User: My target is a YCII-related domain-containing protein from Sphingomonadales: MKLYRCLVRGENFPGQLIGKKGLVGFYTTRWVEAVSLEEAEMSALEAMRIDPAFEIVSPKLRKQFKAMVYFDKIVEVPPETPRVPNKGATWFEI

My starting design is an antibody Fv: VH: QVQLQESGPGLVKPSETLSLTCAVSGHSINSRDQLGWIRQPPGRGLEWIGSIFYSGRTYTNPSLKSRATISVDTSKNQFSLKLNSVTAADTAVYYCARDGSEAFNFAYWGQGTLVTVSS VL: DIQLTQSPSFLSASVGDRVTIICRASQGNDEYFAWYQQKPGKAPKLLIYAASTLQSGVPSRFSGSGSGTEFTLTISSLQPEDFATYYCQQHYGKLITFGQGTKVEIK

The two are predicted to dock like this:
């Protein structure tokens, strides 16, 4: 098992996530244990799907808004690296 | 040990361009870094000028109305600020800063350099 | 635009006092909130990041809390070296905003 730090960027998410009309984007950093880069991406996406910050985002809403997630960076880090905040996101209106 | 050091002219004339460079030692600048510039007018609070974000995208404070340009030169392990069309209101201590943890903070700061805008 | 307002702007306290500084944001953005200490003639020093996580090397008398639009820095027992100006910071997506500062002075 290796520890990966993932910088994740979202675009075209529903503004209701932060109580706004229209569309929002976000950045979030996720720390996941995985055996490969590909596995780290899947684990980070799963961690986001179960995160209360994204609770209202359904497959239907993602398709309607054409919501996209990008992995701007994925890097292996030492296993003792602090995993904080590993939840939520920093949001911006589009 | 990571250290940041600002350099540049301490005096700039009104309407000219303020140019500063931050030298980084003890760390090679890479795509995991957020590299920022923050200023502090004498006796006043901190104002974020802009950052090269972890992804390589540059964001600047809208209050500066696109006068600020931030760039990086990885071959010299340096990053820079240019602020054009300066006025007396741009007189401040200028800090460079870094976050390498992607936790969206600034853990490393330079010592600061005073830039005075005066005729 | 994003605004951070600190309360109070000035605080007079004695060694041993419990000190509380409040920062209010015009927009909520949980988890991406930090506190800095600045002494005269020095660069700011990171104390707290991710709203409540203590930076390495910072004394445990410092703590952070809050969510949504209100965040608090607490010093549980003020020490002589804690007389300084404190700044909050929010990372709201593409923007970084600092509060106006709170100067903590000896009573």

How does it sit?

Advisor: It lies across the target's strands. Heavy Phe53, Tyr54 and Phe104 cover target Leu7 and Tyr27 between them, heavy Glu102 pairs with Arg5, and the light loops meet Pro85 and Thr90 through Phe92. All structures and outcomes here are computed estimates, not measurements. Numbering is sequential along each chain, and residues not marked heavy or light are the target's.

User: Light His91 in CDR-L3 only grazes Thr90. What would you expect light His91→Met to do to binding?

Advisor: It is predicted to strengthen it. Light Met91 rests against Tyr27 and Thr90, and the pose shifts, bringing heavy Arg32 to Lys73. A flexible, nonpolar side chain likely fills this spot better. This mutant becomes the working design.

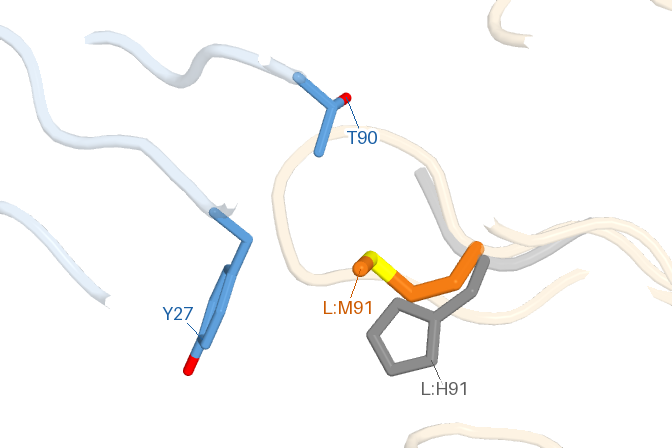
Light His91→Met beside Tyr27 and Thr90, with the old side chain gray, the new one orange and target residues blue. Only one of the repeated predictions is pictured each time, with dashes for its possible hydrogen bonds; a bond that most other predictions lack is treated as absent in the text.

User: Heavy Tyr59 hydrogen-bonds to Tyr27, and the light Gly93 backbone to Thr90. Is a mutant with heavy Tyr59→Lys and light Gly93→Thr worth synthesizing?

Advisor: No, it is expected to bind far worse. No reliable pose emerges. Losing an aromatic contact or crowding the glycine's position could each be responsible.

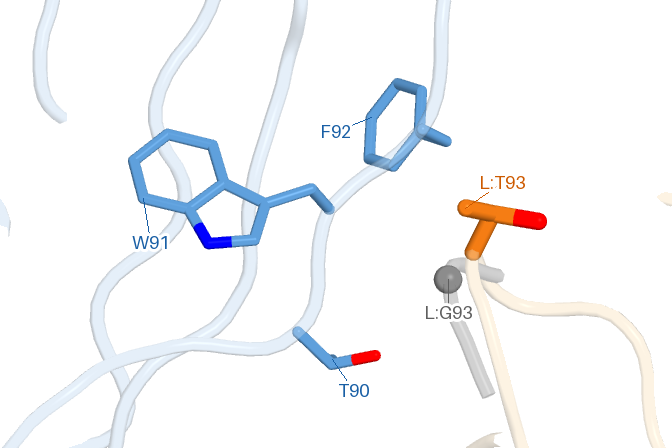
Light Gly93→Thr near Thr90, Trp91 and Phe92.

User: Heavy Arg32 in CDR-H1 lies against Lys73 and hydrogen-bonds to it and Ile74. Should heavy Arg32→Glu go into affinity maturation?

Advisor: No, it is predicted to undermine binding badly, leaving the placement uncertain. Glutamate might seem to suit a lysine, but it is shorter than arginine and may be repelled by nearby Asp72.

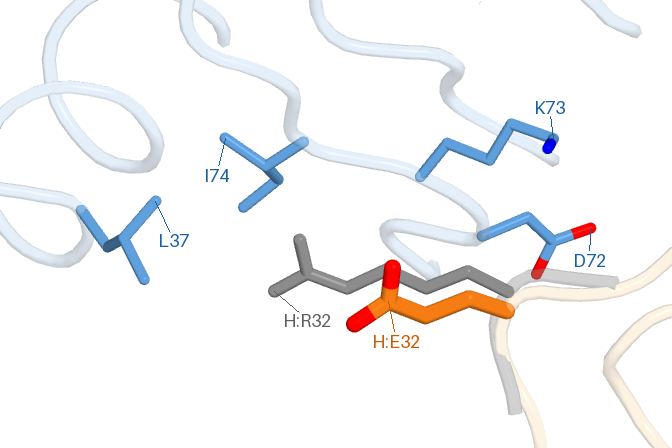
Heavy Arg32→Glu near Asp72, Lys73 and Ile74.

User: Heavy Ala103 touches Leu7 and Lys73, while light Met91 touches Tyr27 and Thr90. How do heavy Ala103→Gly and light Met91→Arg alter the interaction?

Advisor: The modelled interaction is greatly diminished, with no convincing pose. Glycine removes a methyl contact and arginine puts charge where nonpolar packing helped, so either could hurt.

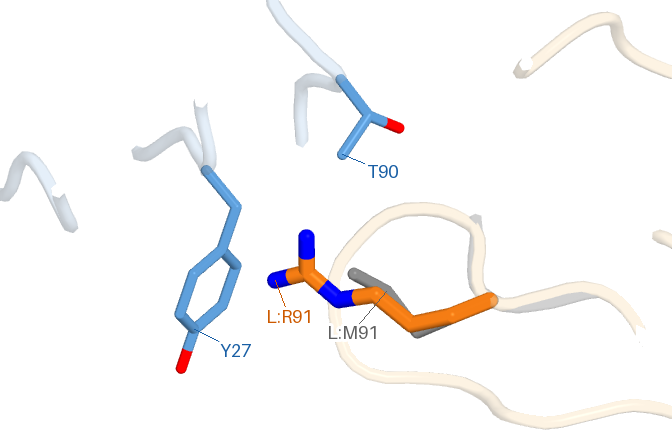
Light Met91→Arg beside Tyr27 and Thr90.

User: Light Gly93 holds Thr90 through its backbone. Is light Gly93→Leu alone predicted to be the better binder?

Advisor: No, predicted far worse, and it finds no dependable position. A close backbone approach probably leaves little room for a side chain, which would also fit the earlier threonine mutant.

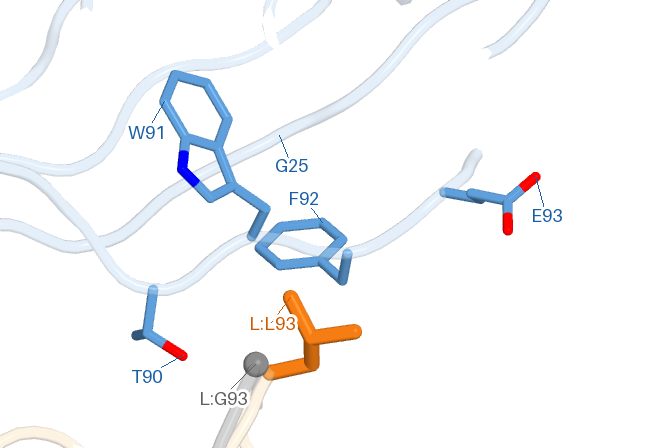
Light Gly93→Leu near Thr90, Trp91 and Phe92.

User: Light Glu31 touches Pro85 and bonds to the Thr29 backbone, and light Lys94 leans on Phe92. What would you expect from light Glu31→Gln with light Lys94→Leu?

Advisor: The prediction is much stronger binding. Light Gln31 keeps the old contacts and adds hydrogen bonds to Thr28 and the backbones of Lys87 and Gly88. Light Leu94 touches both Tyr27 and Phe92. An amide can donate hydrogen bonds where a carboxylate cannot, and leucine suits aromatic neighbours, though their contributions cannot be separated. Both swaps enter the working design.

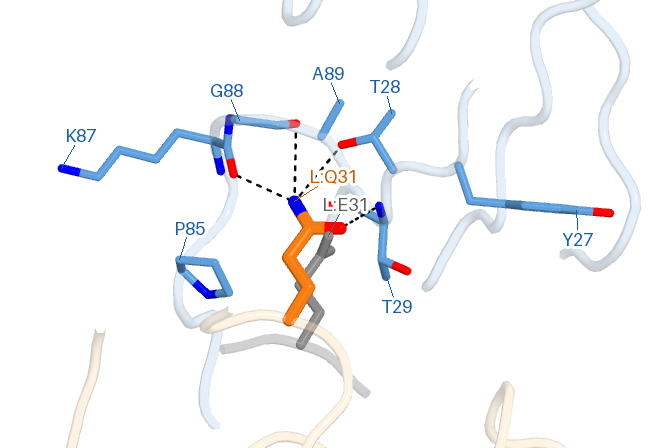
Light Glu31→Gln among Thr28, Thr29, Pro85, Lys87 and Gly88.

User: Heavy Arg32 bonds to Lys73, and heavy Tyr54 now covers Leu7, Tyr27, Asp72 and Lys73. Is heavy Arg32→Gly with heavy Tyr54→Asp worth making?

Advisor: No, it is predicted to bind worse. The glycine only brushes Asp72 and Lys73, and the aspartate makes no lasting contact. New salt bridges, heavy Asp33 to Lys73 and heavy Arg57 to Asp72, apparently do not make up for the losses.

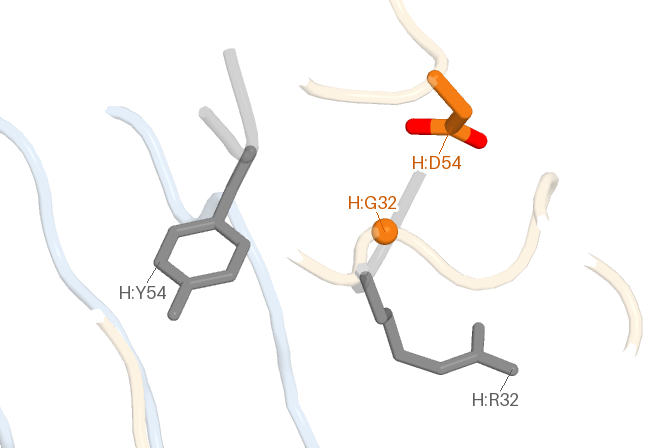
Heavy Tyr54→Asp and heavy Arg32→Gly, with no target residue close enough to draw.

User: Light Gln31 has that hydrogen-bond network. Light Tyr32 sits against Leu7, Tyr27, Thr29 and Thr90, bonding to Thr28 and Thr29. Should light Gln31→Ser and light Tyr32→Ile go into maturation?

Advisor: No, together they are expected to undermine binding severely, and the model cannot place the antibody with confidence. Serine likely lacks the reach, while isoleucine has neither ring nor hydroxyl.

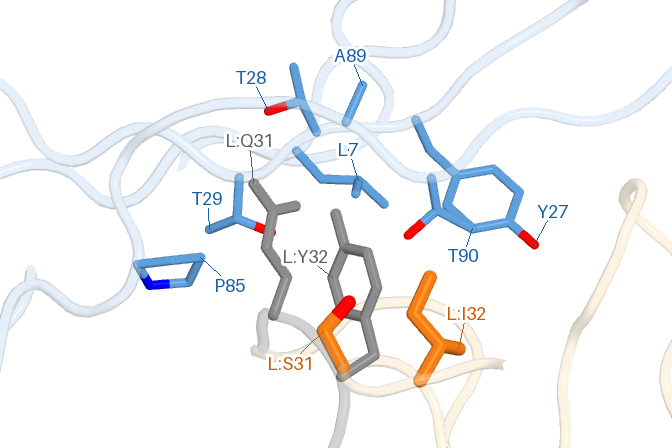
Light Tyr32→Ile and light Gln31→Ser near Tyr27, Thr28, Thr29 and Pro85.

User: Heavy Ser101 in CDR-H3 hydrogen-bonds to Arg5 and touches Val75. How does heavy Ser101→Glu alter the interaction?

Advisor: The predicted interaction is enhanced. Heavy Glu101 keeps the backbone bond and forms a salt bridge with Arg5, the likely source of the gain. The pose shifts, so heavy Phe53 takes over Leu7 from heavy Tyr54. This is now the working design.

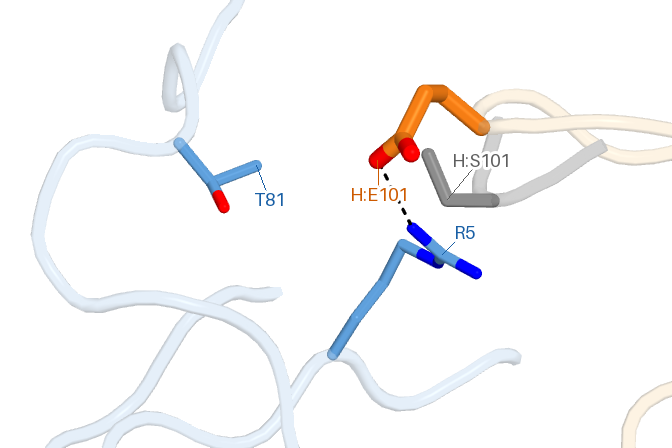
Heavy Ser101→Glu near Arg5 and Thr81.

User: Light Tyr92 lies against Trp91. Is light Tyr92→Arg predicted to bind better?

Advisor: No, predicted far worse. The arginine merely skims Thr90, and light Asn29 and light Met91 lose their hydrogen bonds to that residue. The ring contact with Trp91 may steady this whole edge.

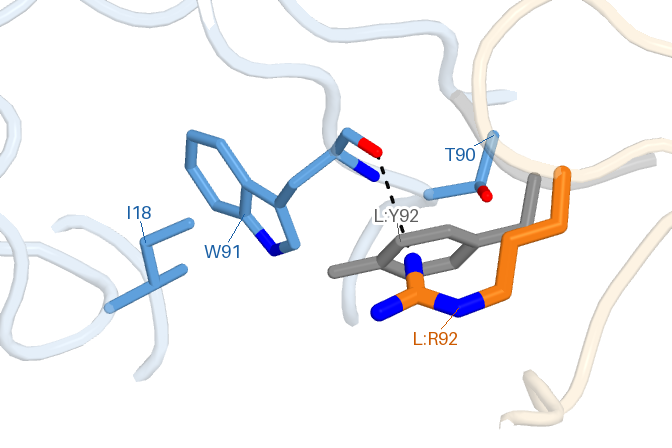
Light Tyr92→Arg near Ile18, Thr90 and Trp91.

User: Heavy Gly100 is scarcely in contact with Arg5. What would you expect heavy Gly100→Asp to do to binding?

Advisor: It is predicted to weaken it greatly. The aspartate gains a backbone hydrogen bond to Lys73 but no salt bridge. The pose moves, taking heavy Arg32 off Lys73 and Val75 and heavy Phe53 off Leu7. The loop may need glycine's small size or flexibility.

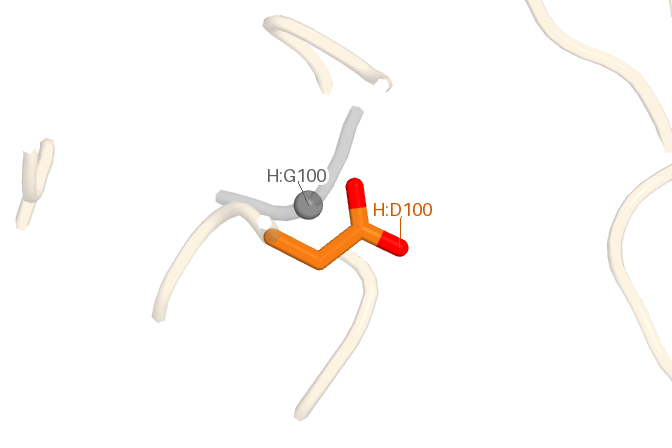
Heavy Gly100→Asp, with no target residue close enough to draw.

User: Heavy Phe104 and light Tyr32 both rest on Leu7 and Tyr27, and the tyrosine also bonds to Thr29. Is heavy Phe104→Leu with light Tyr32→Asn worth synthesizing?

Advisor: No, its computed binding is much weaker, and no trustworthy pose appears. Both swaps strip a ring from the central patch, likely leaving it underfilled, but neither can be blamed individually.

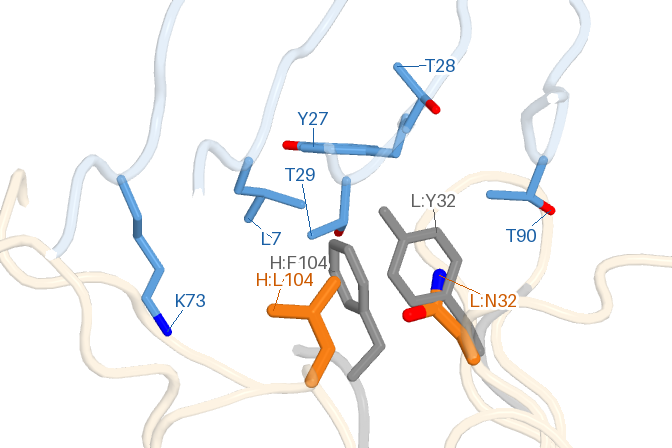
Light Tyr32→Asn and heavy Phe104→Leu around Leu7, Tyr27 and Thr29.

User: Light Leu94 touches Tyr27 and Phe92. Should light Leu94→Tyr go into maturation?

Advisor: No, it is expected to undermine binding substantially. The tyrosine keeps Phe92 but loses Tyr27, and heavy Phe53 leaves Leu7 and Lys73. The larger, rigid ring probably cannot reach both aromatics as leucine does.

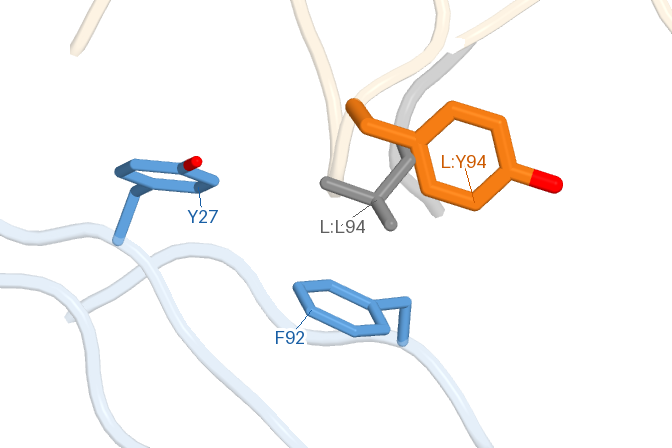
Light Leu94→Tyr beside Tyr27 and Phe92.

User: Heavy Phe53 in CDR-H2 contacts Leu7 and Lys73, and heavy Glu101 pairs with Arg5. How do heavy Phe53→Tyr and heavy Glu101→Asp alter the interaction?

Advisor: It is sharply diminished in the prediction. The pose shifts, the tyrosine has no stable contact, and the aspartate keeps only the backbone bond to Arg5. It may be too short for the salt bridge.

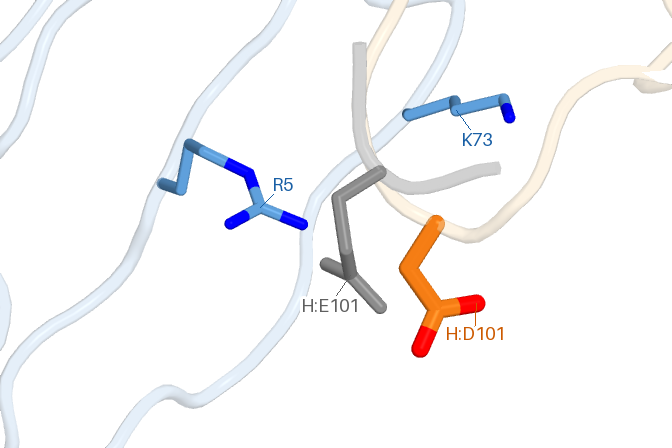
Heavy Glu101→Asp near Arg5 and Lys73.

User: Is heavy Phe53→Tyr alone, at that same Leu7 and Lys73 contact, predicted to bind better?

Advisor: No, predicted far worse. The ring again disengages, and heavy Tyr54 moves in as the pose shifts. The added hydroxyl probably fits poorly in this snug, largely nonpolar spot. Since this swap suffices for a large drop, the cost of heavy Glu101→Asp remains unknown.

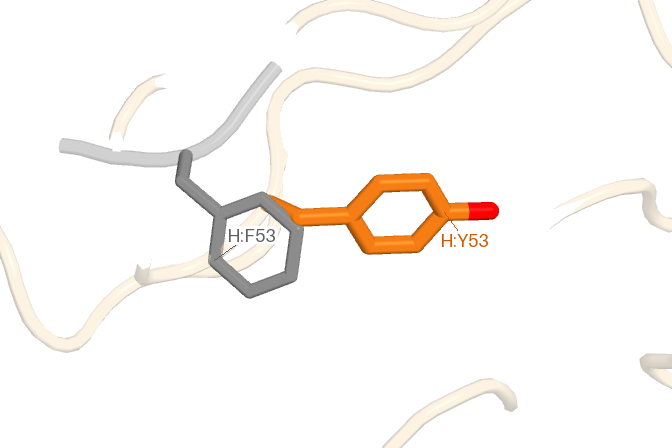
Heavy Phe53→Tyr, with no target residue close enough to draw.

User: Heavy Phe53 and light Tyr32 share Leu7, with the tyrosine also spanning Tyr27 to Thr29 and Thr90. What would you expect from heavy Phe53→Thr with light Tyr32→Asn?

Advisor: Far weaker predicted binding, with no credible pose. Small polar side chains likely cannot cover the surface those rings do, although the pairing hides which matters more.

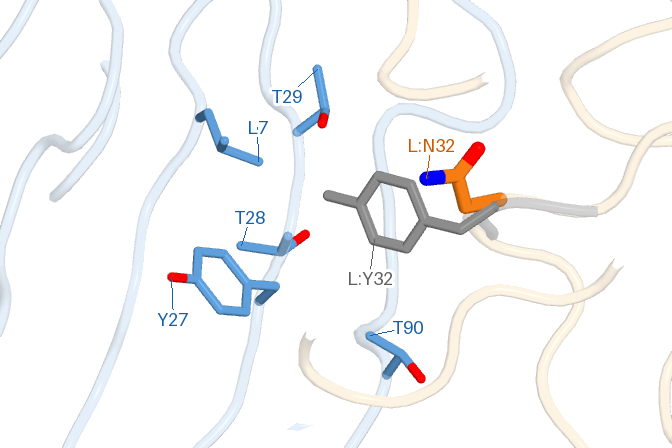
Light Tyr32→Asn near Leu7, Tyr27, Thr28, Thr29 and Thr90.

User: Which design is best overall?

Advisor: The working design carrying light His91→Met, light Glu31→Gln, light Lys94→Leu and heavy Ser101→Glu. It is predicted to bind far better than the start, with a confidently modelled interface.

Its sequence is: VH: QVQLQESGPGLVKPSETLSLTCAVSGHSINSRDQLGWIRQPPGRGLEWIGSIFYSGRTYTNPSLKSRATISVDTSKNQFSLKLNSVTAADTAVYYCARDGEEAFNFAYWGQGTLVTVSS VL: DIQLTQSPSFLSASVGDRVTIICRASQGNDQYFAWYQQKPGKAPKLLIYAASTLQSGVPSRFSGSGSGTEFTLTISSLQPEDFATYYCQQMYGLLITFGQGTKVEIK

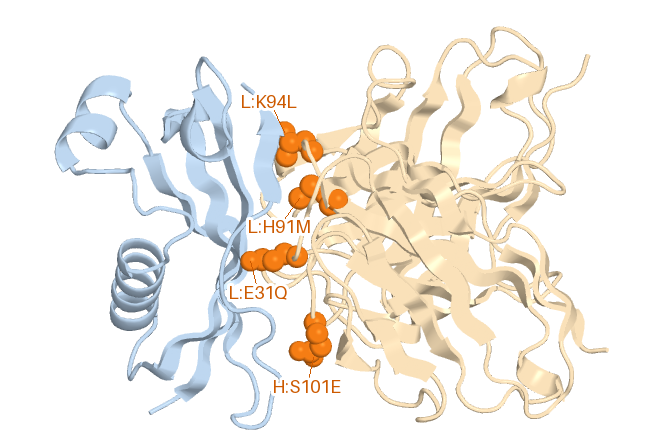
The final complex, target pale blue and binder pale orange, with side chains that differ from the start as orange spheres.

User: What does this target want from a binder?

Advisor: The predictions favor nonpolar cover over Leu7 and Tyr27, supplied by the rings of heavy Phe53, heavy Phe104 and light Tyr32, with flexible light Met91 alongside. Light Leu94 bridges Tyr27 and Phe92, and light Tyr92 sets a ring against Trp91. Around that core, they favor a long acid at heavy 101 for Arg5, an amide at light 31 for Thr28 and the nearby backbone, and heavy Arg32 along Lys73 and Val75. The cases for heavy Phe104, light Tyr32 and light Gln31 rest on contacts and paired swaps, so they are less certain.

They favor keeping glycine at light 93 and heavy 100, and avoiding tyrosine at heavy 53 or light 94, arginine at light 92 and glutamate at heavy 32. A nearby positive residue does not by itself justify an acid: the one that improves predicted binding actually reaches its partner.